# Residue replacements in a nanobody against a WXG100 protein

A lysine projects from a helix of the target, offering both a positive charge and a long hydrocarbon stem on a surface rich in serine, threonine and asparagine. The target is a WXG100 family type VII secretion protein from Actinomycetes, and the binder is a nanobody.

Target sequence: MAFKGADTDQLRQLASKLNNESSTINGIISQLNSAVSSVNWQGPDATRFKSDWTSTHVPALKNVASALSTASAAATKNASEQDSASG

Starting nanobody: QVQLVESGGGLVQAGGSLRLSCAASGRTSGINTMGWYRQAPGKQRELVAAITSGGGTVYGDFVKGRFTISRGNAKNTVYLQMNSLSVEDTAVYYCAADNVDYDPELLGLEKLWEYWGQGTQVTVSS

Co-folded model of the target and the binder:
């Protein structure tokens, strides 16, 4: 293993893990959607909560998944740049 | 990522029918929810229909039983059967998809969709 400022195999492993965890976050959101819709809860407060859930809270959680995906792409890019600089 | 490509649009006489198709390509294994929106000139984009991974559906109020959303066997394709079309149905129809799944109760609420197609024009002549 040649070290050149970064271990490119480790960078690509990190990128893979970040991408996988981004998918895990989406799965958590889907599970929470199911929990929210299954609650035996009626009335204007329930309606407001469910509206806020889909319009505000889900997007906030999706931002986490997006950040992980972006970090994954950055790790991949850095690994590729290290390979090019070496070659 | 995921690309969505709509087809089946065109010109149809009032009272007629059209069937729209949307095919997803790319990293489609994570797609759980698909749907159709439409936008007429000068109007806001509005939900036509959406379908969950489990087959649950929701329709916009204006549909009034005239349209049916369905999903292909591989779940990468969604269809919109549009019957009894009127001039008011003239619009660009957009396919949408999301990596997140919803139950039908939440599916009709305002939400952010991750992927959008380029749209297909439906024109209903009187």
């Amino acid at each position: 293993m040649a070290f050149k400022g970064a271990d490119t195999d480790q960078l690509r492993q990190l990128a893979s893990k970040l991408n996988n965890e981004s998918s895990t976050i989406n799965g958590i959101i889907s599970q929470l959607n199911s929990a929210v819709s299954s609650v035996n809860w009626q009335g204007p407060d329930a309606t407001r909560f469910k509206s806020d859930w889909t319009s505000t809270h889900v997007p906030a959680l999706k931002n986490v998944a997006s950040a992980l995906s972006t970090a994954s792409a950055a790790a991949t890019k850095n690994a590729s740049e290290q390979d090019s600089a070496s070659g | 990522q995921v690309q969505l490509v709509e087809s089946g649009g065109g010109l149809v006489q009032a009272g007629g029918s059209l069937r729209l198709s949307c095919a997803a390509s790319g990293r489609t294994s994570g797609i759980n929810t698909m749907g159709w929106y439409r936008q007429a000139p000068g109007k806001q984009r509005e939900l036509v229909a959406a379908i969950t991974s489990g087959g649950g559906t929701v329709y916009g109020d204006f549909v009034k039983g005239r349209f049916t959303i369905s999903r292909g066997n591989a779940k990468n394709t969604v269809y919109l059967q549009m019957n009894s079309l009127s001039v008011e149905d003239t619009a660009v129809y957009y396919c949408a998809a999301d990596n997140v799944d919803y139950d039908p109760e939440l599916l009709g609420l305002e939400k952010l969709w991750e992927y959008w197609g380029q749209g297909t024009q439906v024109t209903v002549s009187s």

All structures and binding outcomes here come from computation, and none has been measured. Numbering is sequential along each chain and follows no antibody scheme.

The starting nanobody, the first working design, meets the target through its CDR3 loop. Every replacement is in the binder, in CDR3 unless noted.

1. Binder D98 forms a salt bridge with target K62, D101 hydrogen-bonds through its backbone to target S30 and N33, and Y102 rests against N33. How does D98→E/D101→Q/Y102→F fare? It ranks far worse than the working design, and no reliable bound arrangement emerges. Lengthening side chains or removing a charge or hydroxyl may upset the loop, but the effects cannot be separated.

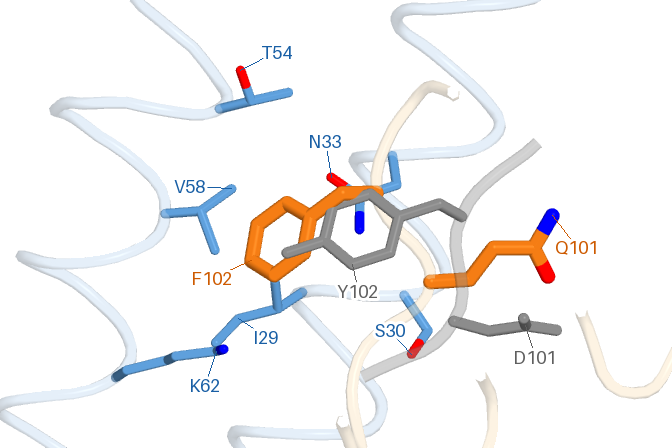
Y102→F and D101→Q, with the variant laid onto the earlier pose, showing old side chains in gray, new ones in orange and target residues, including S30, N33 and K62, in blue. Dashes in these pictures mark polar contacts in a single prediction; some don't hold up in repeat predictions, and the text doesn't count them.

2. What follows from K111→Q, given that binder K111 only grazes target T54? Predicted affinity is far lower, and the starting design stays. The variant cannot be placed on the target with confidence, which so faint a contact does not explain.

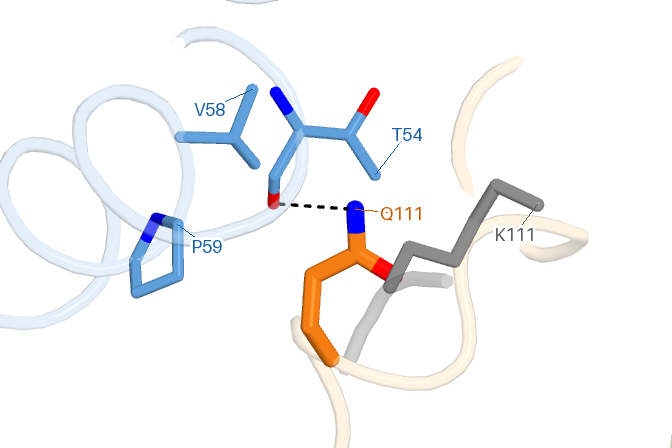
K111→Q beside target T54, V58 and P59.

3. Binder L106 lies against target N33, V36, K50 and T54, while K111 and E114 just brush target T54 and K62, respectively. What does L106→Y/K111→Q/E114→Q do? It scores above the starting nanobody and becomes the working design. Y106 hydrogen-bonds to the backbone of target N33 and contacts N33, S37 and T54, while both glutamines stay marginal. Binder D103 gains a hydrogen bond to target S34, though binder positions 100 to 102 lose some contacts. The tyrosine's ring and hydroxyl plausibly suit this polar patch, but this variant does not isolate them.

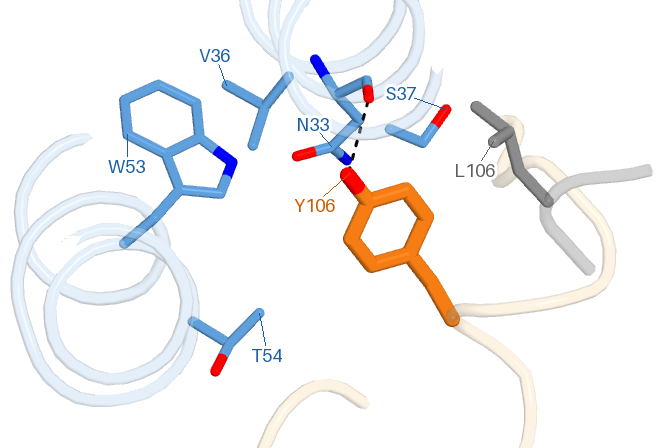
L106→Y near target N33, S37 and T54, with the old binder laid onto the new pose.

4. With both glutamines kept, what happens when Y106→L removes the tyrosine lying against target N33, S37 and T54? The variant ranks far worse, so Y106 stays. No dependable complex is predicted. Tyrosine therefore matters in this background, perhaps because leucine lacks its reach, flat face and hydroxyl, although leucine did sit at the interface alongside the original K111 and E114.

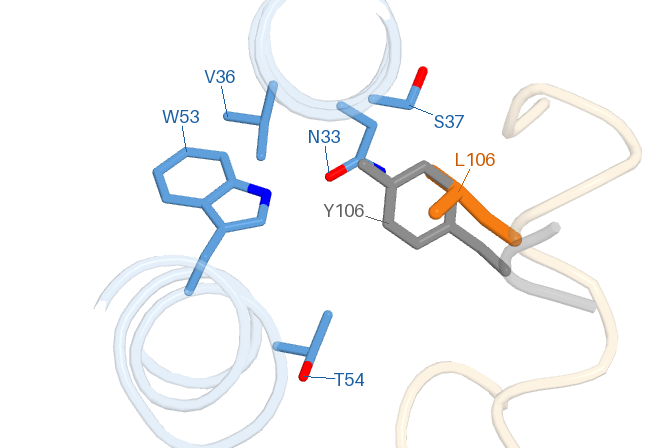
Y106→L near target N33, S37 and W53, with the variant laid onto the earlier pose.

5. Binder D103 touches target S34 and hydrogen-bonds to it. Does D103→P help or hurt? It is predicted to improve binding and joins the working design. P103 settles against target N33 and S37, and binder D101 and Y102 recover their contacts with N33. Y106 reaches target W53, while giving up S37 and its hydrogen bond to N33. Proline restricts the backbone and may hold the loop in a shape that fits these helices.

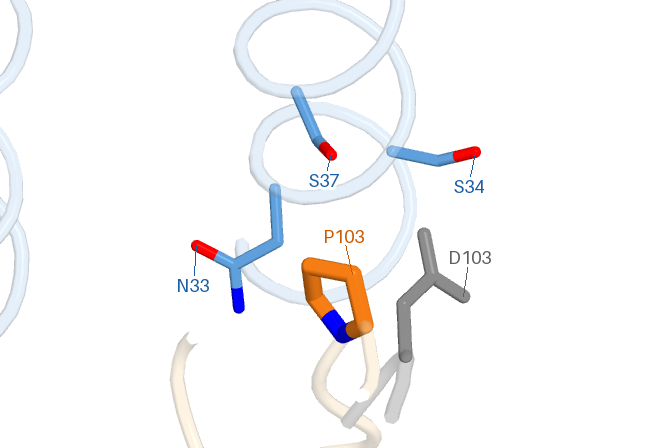
D103→P beside target N33, S34 and S37.

6. Binder Y106 now leans on target N33, W53 and T54. Where does Y106→I rank? It falls far below the working design and is dropped. I106 keeps only T54. Binder R27 loses its hydrogen bonds to target N19 and S72, while Y102 and Q114 pick up target V58 and S69. A short, branched side chain probably cannot span the patch that the ring covers.

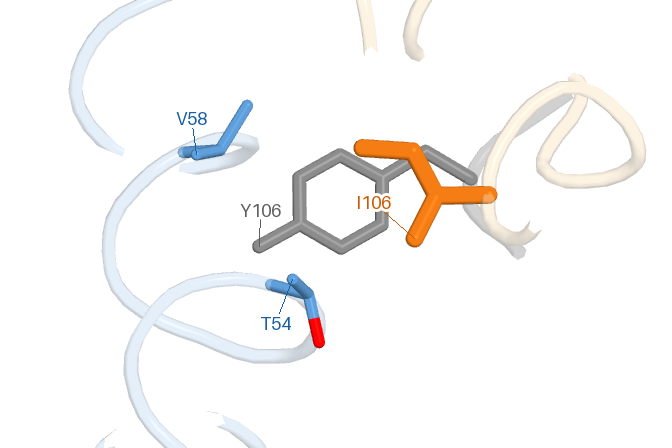
Y106→I near target T54 and V58, with the old binder laid onto the new pose.

7. Binder V100 nestles against target N26, I29 and S30. What does the extra carbon of V100→I bring? Predicted affinity is lower, and valine remains. I100 retains N26 and I29 but loses S30, and the backbone hydrogen bond from binder D101 to target N33 disappears. The space seems sized for valine, so added bulk may nudge the loop away.

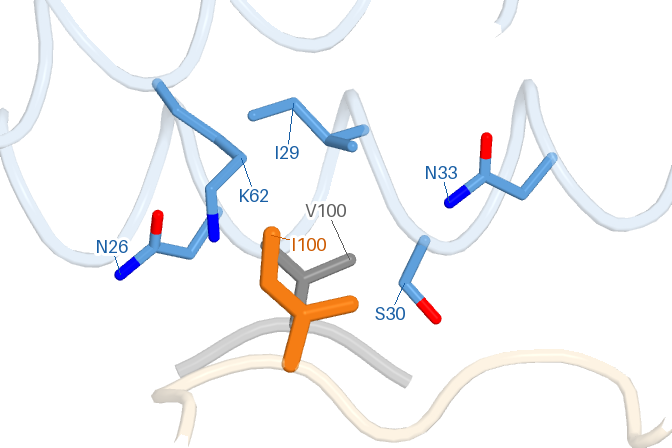
V100→I among target N26, I29, S30, N33 and K62.

8. Binder R27, in CDR1, hydrogen-bonds to target N19 and S72; V100 contacts target N26, I29 and S30; and Y106 meets target N33, W53 and T54. How does R27→Y/V100→H/Y106→F compare? It scores far below the working design and is set aside. Its position on the target is uncertain. Lost hydrogen-bonding groups or crowding by histidine could contribute, but no single replacement can be blamed.

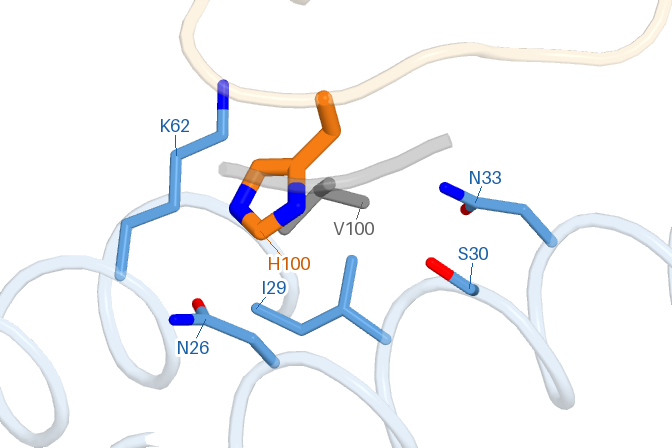
V100→H near target N26, I29 and S30.

9. Binder Y102 rests on target N33 and hydrogen-bonds to target K62. What is the effect of Y102→E? Predicted affinity is higher, and E102 is carried forward. The glutamate hydrogen-bonds to N33 and forms a salt bridge with K62. Elsewhere, binder V100 regains K62, Y106 regains target S37, and Q111 hydrogen-bonds to the backbone of target T54. A carboxylate probably suits this spot because it can both pair with the lysine and accept a hydrogen bond from the asparagine.

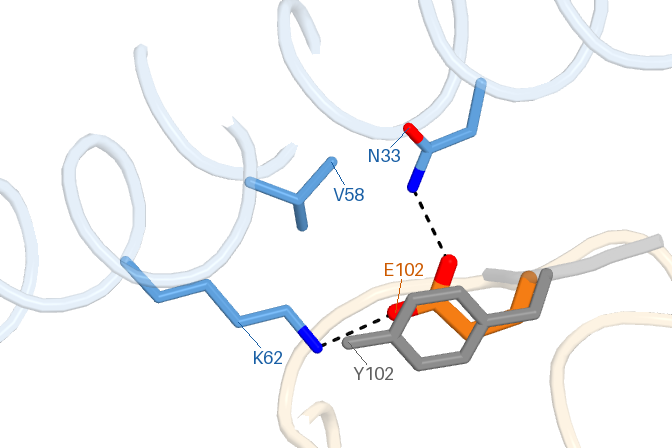
Y102→E beside target N33, V58 and K62.

10. Binder Y106 covers target N33, S37, W53 and T54. What comes of Y106→G? It is predicted to impair binding greatly, so tyrosine is retained. Glycine makes no lasting contact, and binder E105 and Q111 lose their hydrogen bonds to target S37 and T54. The ring likely supplies contact surface and also steadies its neighbors, whereas glycine adds flexibility.

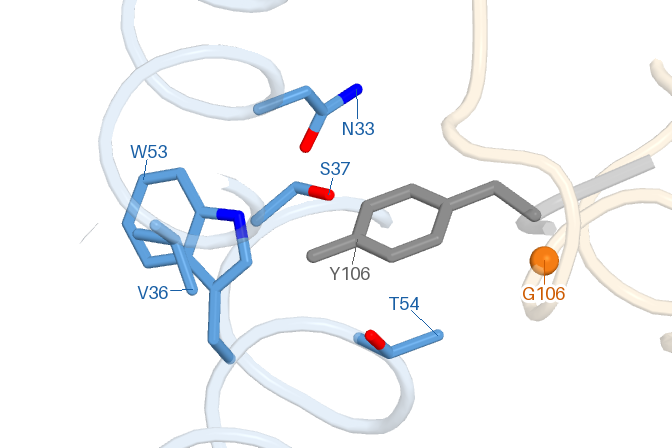
Y106→G among target N33, V36, S37, W53 and T54.

11. Binder N99 hardly reaches target N26. Does N99→S change anything? The variant ranks worse and is not kept. Serine makes the same glancing contact, so the interface offers no explanation; an effect on the loop's own shape is possible.

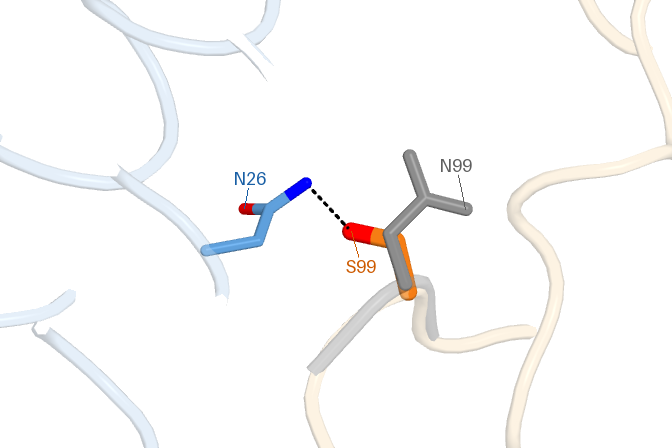
N99→S beside target N26.

12. Binder V100 sits against target N26, I29, S30 and K62, Y106 against target N33, S37, W53 and T54, and L109 against T54. How does V100→P/Y106→R/L109→S score? It comes in far below the working design, which stands. No trustworthy binding geometry is found. Proline constrains the backbone while arginine and serine replace largely nonpolar surfaces, and any of these could be responsible.

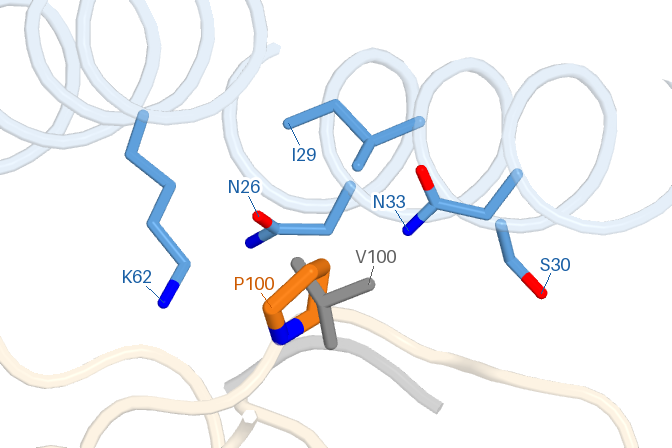
V100→P near target N26, I29, S30 and K62.

13. Binder L109 touches target T54, Q111 hydrogen-bonds to that residue's backbone, and Q114 lies along target K62. What results from L109→V/Q111→D/Q114→D? Predicted affinity is much lower, and none of the replacements is adopted. D114 adds a salt bridge with K62, but V109 and D111 no longer hold steady contact with the target. The shorter side chains probably fall short of T54, and another acid may add little at a lysine already paired with binder D98 and E102. Their separate effects remain unknown.

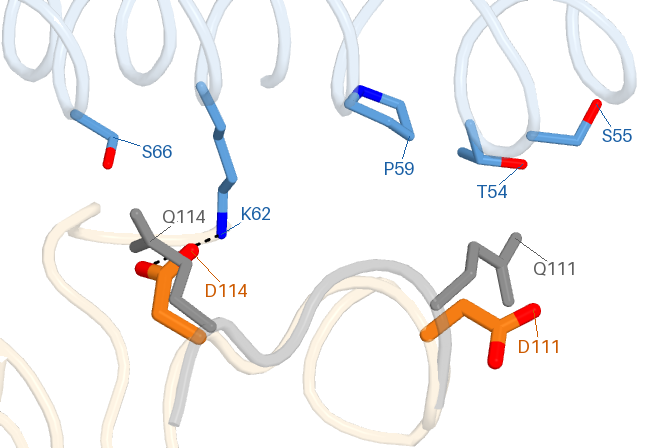
Q114→D and Q111→D near target T54, P59, K62 and S66.

14. Binder P103 presses on target N33 and S37. How does P103→L fare? It ranks far worse, leaving proline in place. The variant has no well-defined placement on the target. Leucine removes proline's constraint and cannot hydrogen-bond through its side chain as the earlier aspartate did, so it may offer the advantage of neither.

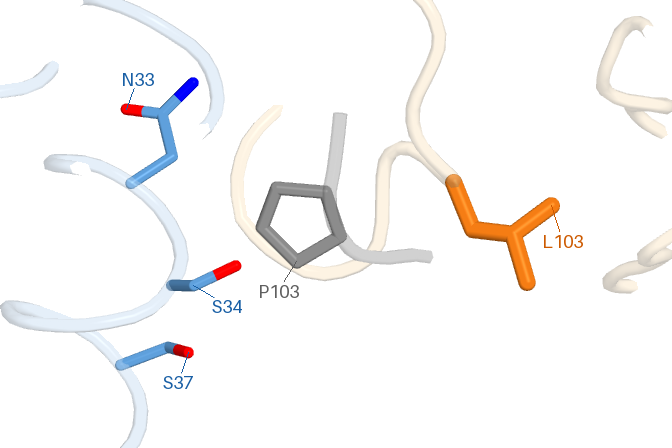
P103→L beside target N33, S34 and S37.

15. Binder E105 lies against target S37 and hydrogen-bonds to it. What does E105→T do? The replacement is predicted to impair binding sharply and is discarded. Threonine only skims S37, and binder Q111 loses its hydrogen bond to target T54. Although threonine can hydrogen-bond, it seems to lack the reach needed here.

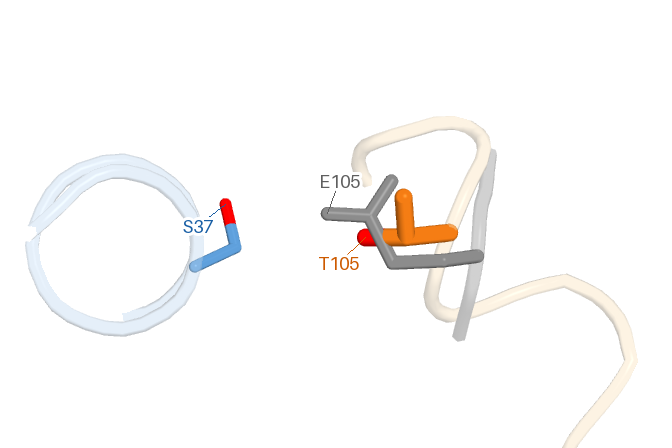
E105→T beside target S37.

16. With P103 and E102 present, binder Y106 contacts target N33, S37, W53 and T54. How does Y106→L rank in this setting? It scores far below the working design, and tyrosine stays. Leucine touches only N33, and the hydrogen bond from binder Q111 to T54 is lost. The broad ring appears necessary to bridge the neighboring helices.

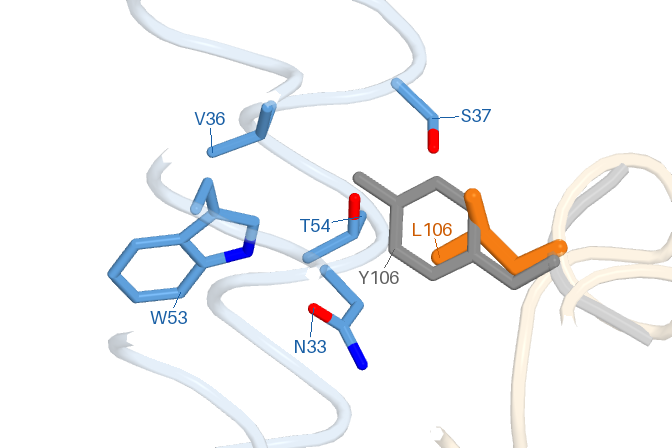
Y106→L among target N33, V36, S37, W53 and T54.

The best design overall carries Y102→E/D103→P/L106→Y/K111→Q/E114→Q. It ranks far better than the starting nanobody, and its interface is predicted with confidence.

Final nanobody: QVQLVESGGGLVQAGGSLRLSCAASGRTSGINTMGWYRQAPGKQRELVAAITSGGGTVYGDFVKGRFTISRGNAKNTVYLQMNSLSVEDTAVYYCAADNVDEPPEYLGLEQLWQYWGQGTQVTVSS

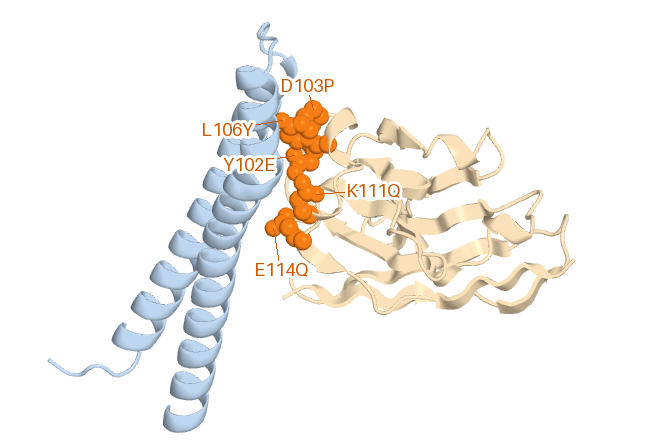
The whole final complex, with the target in pale blue, the binder in pale orange and side chains that differ from the start as orange spheres.

The predictions favor a binder that surrounds target K62 and spreads across the adjacent helical surface. Acidic side chains at binder positions 98 and 102 pair with the lysine, while binder L112 hydrogen-bonds to it through the backbone and rests on target V58 and P59. Tyrosine at 106 spans target N33, S37, W53 and T54. A compact valine suits 100, proline suits 103, and glutamate at 105 reaches target S37. Binder L109 and Q111 contact target T54, and R27 hydrogen-bonds to target N19 and S69, although their individual contributions to this design are not established.

The predictions disfavor aliphatic residues or glycine at 106, extra bulk at 100, leucine at 103, and shorter side chains at 99 and 105. They also argue against glutamine at 111 without the tyrosine at 106, and against giving up contact with target T54 for another salt bridge to K62.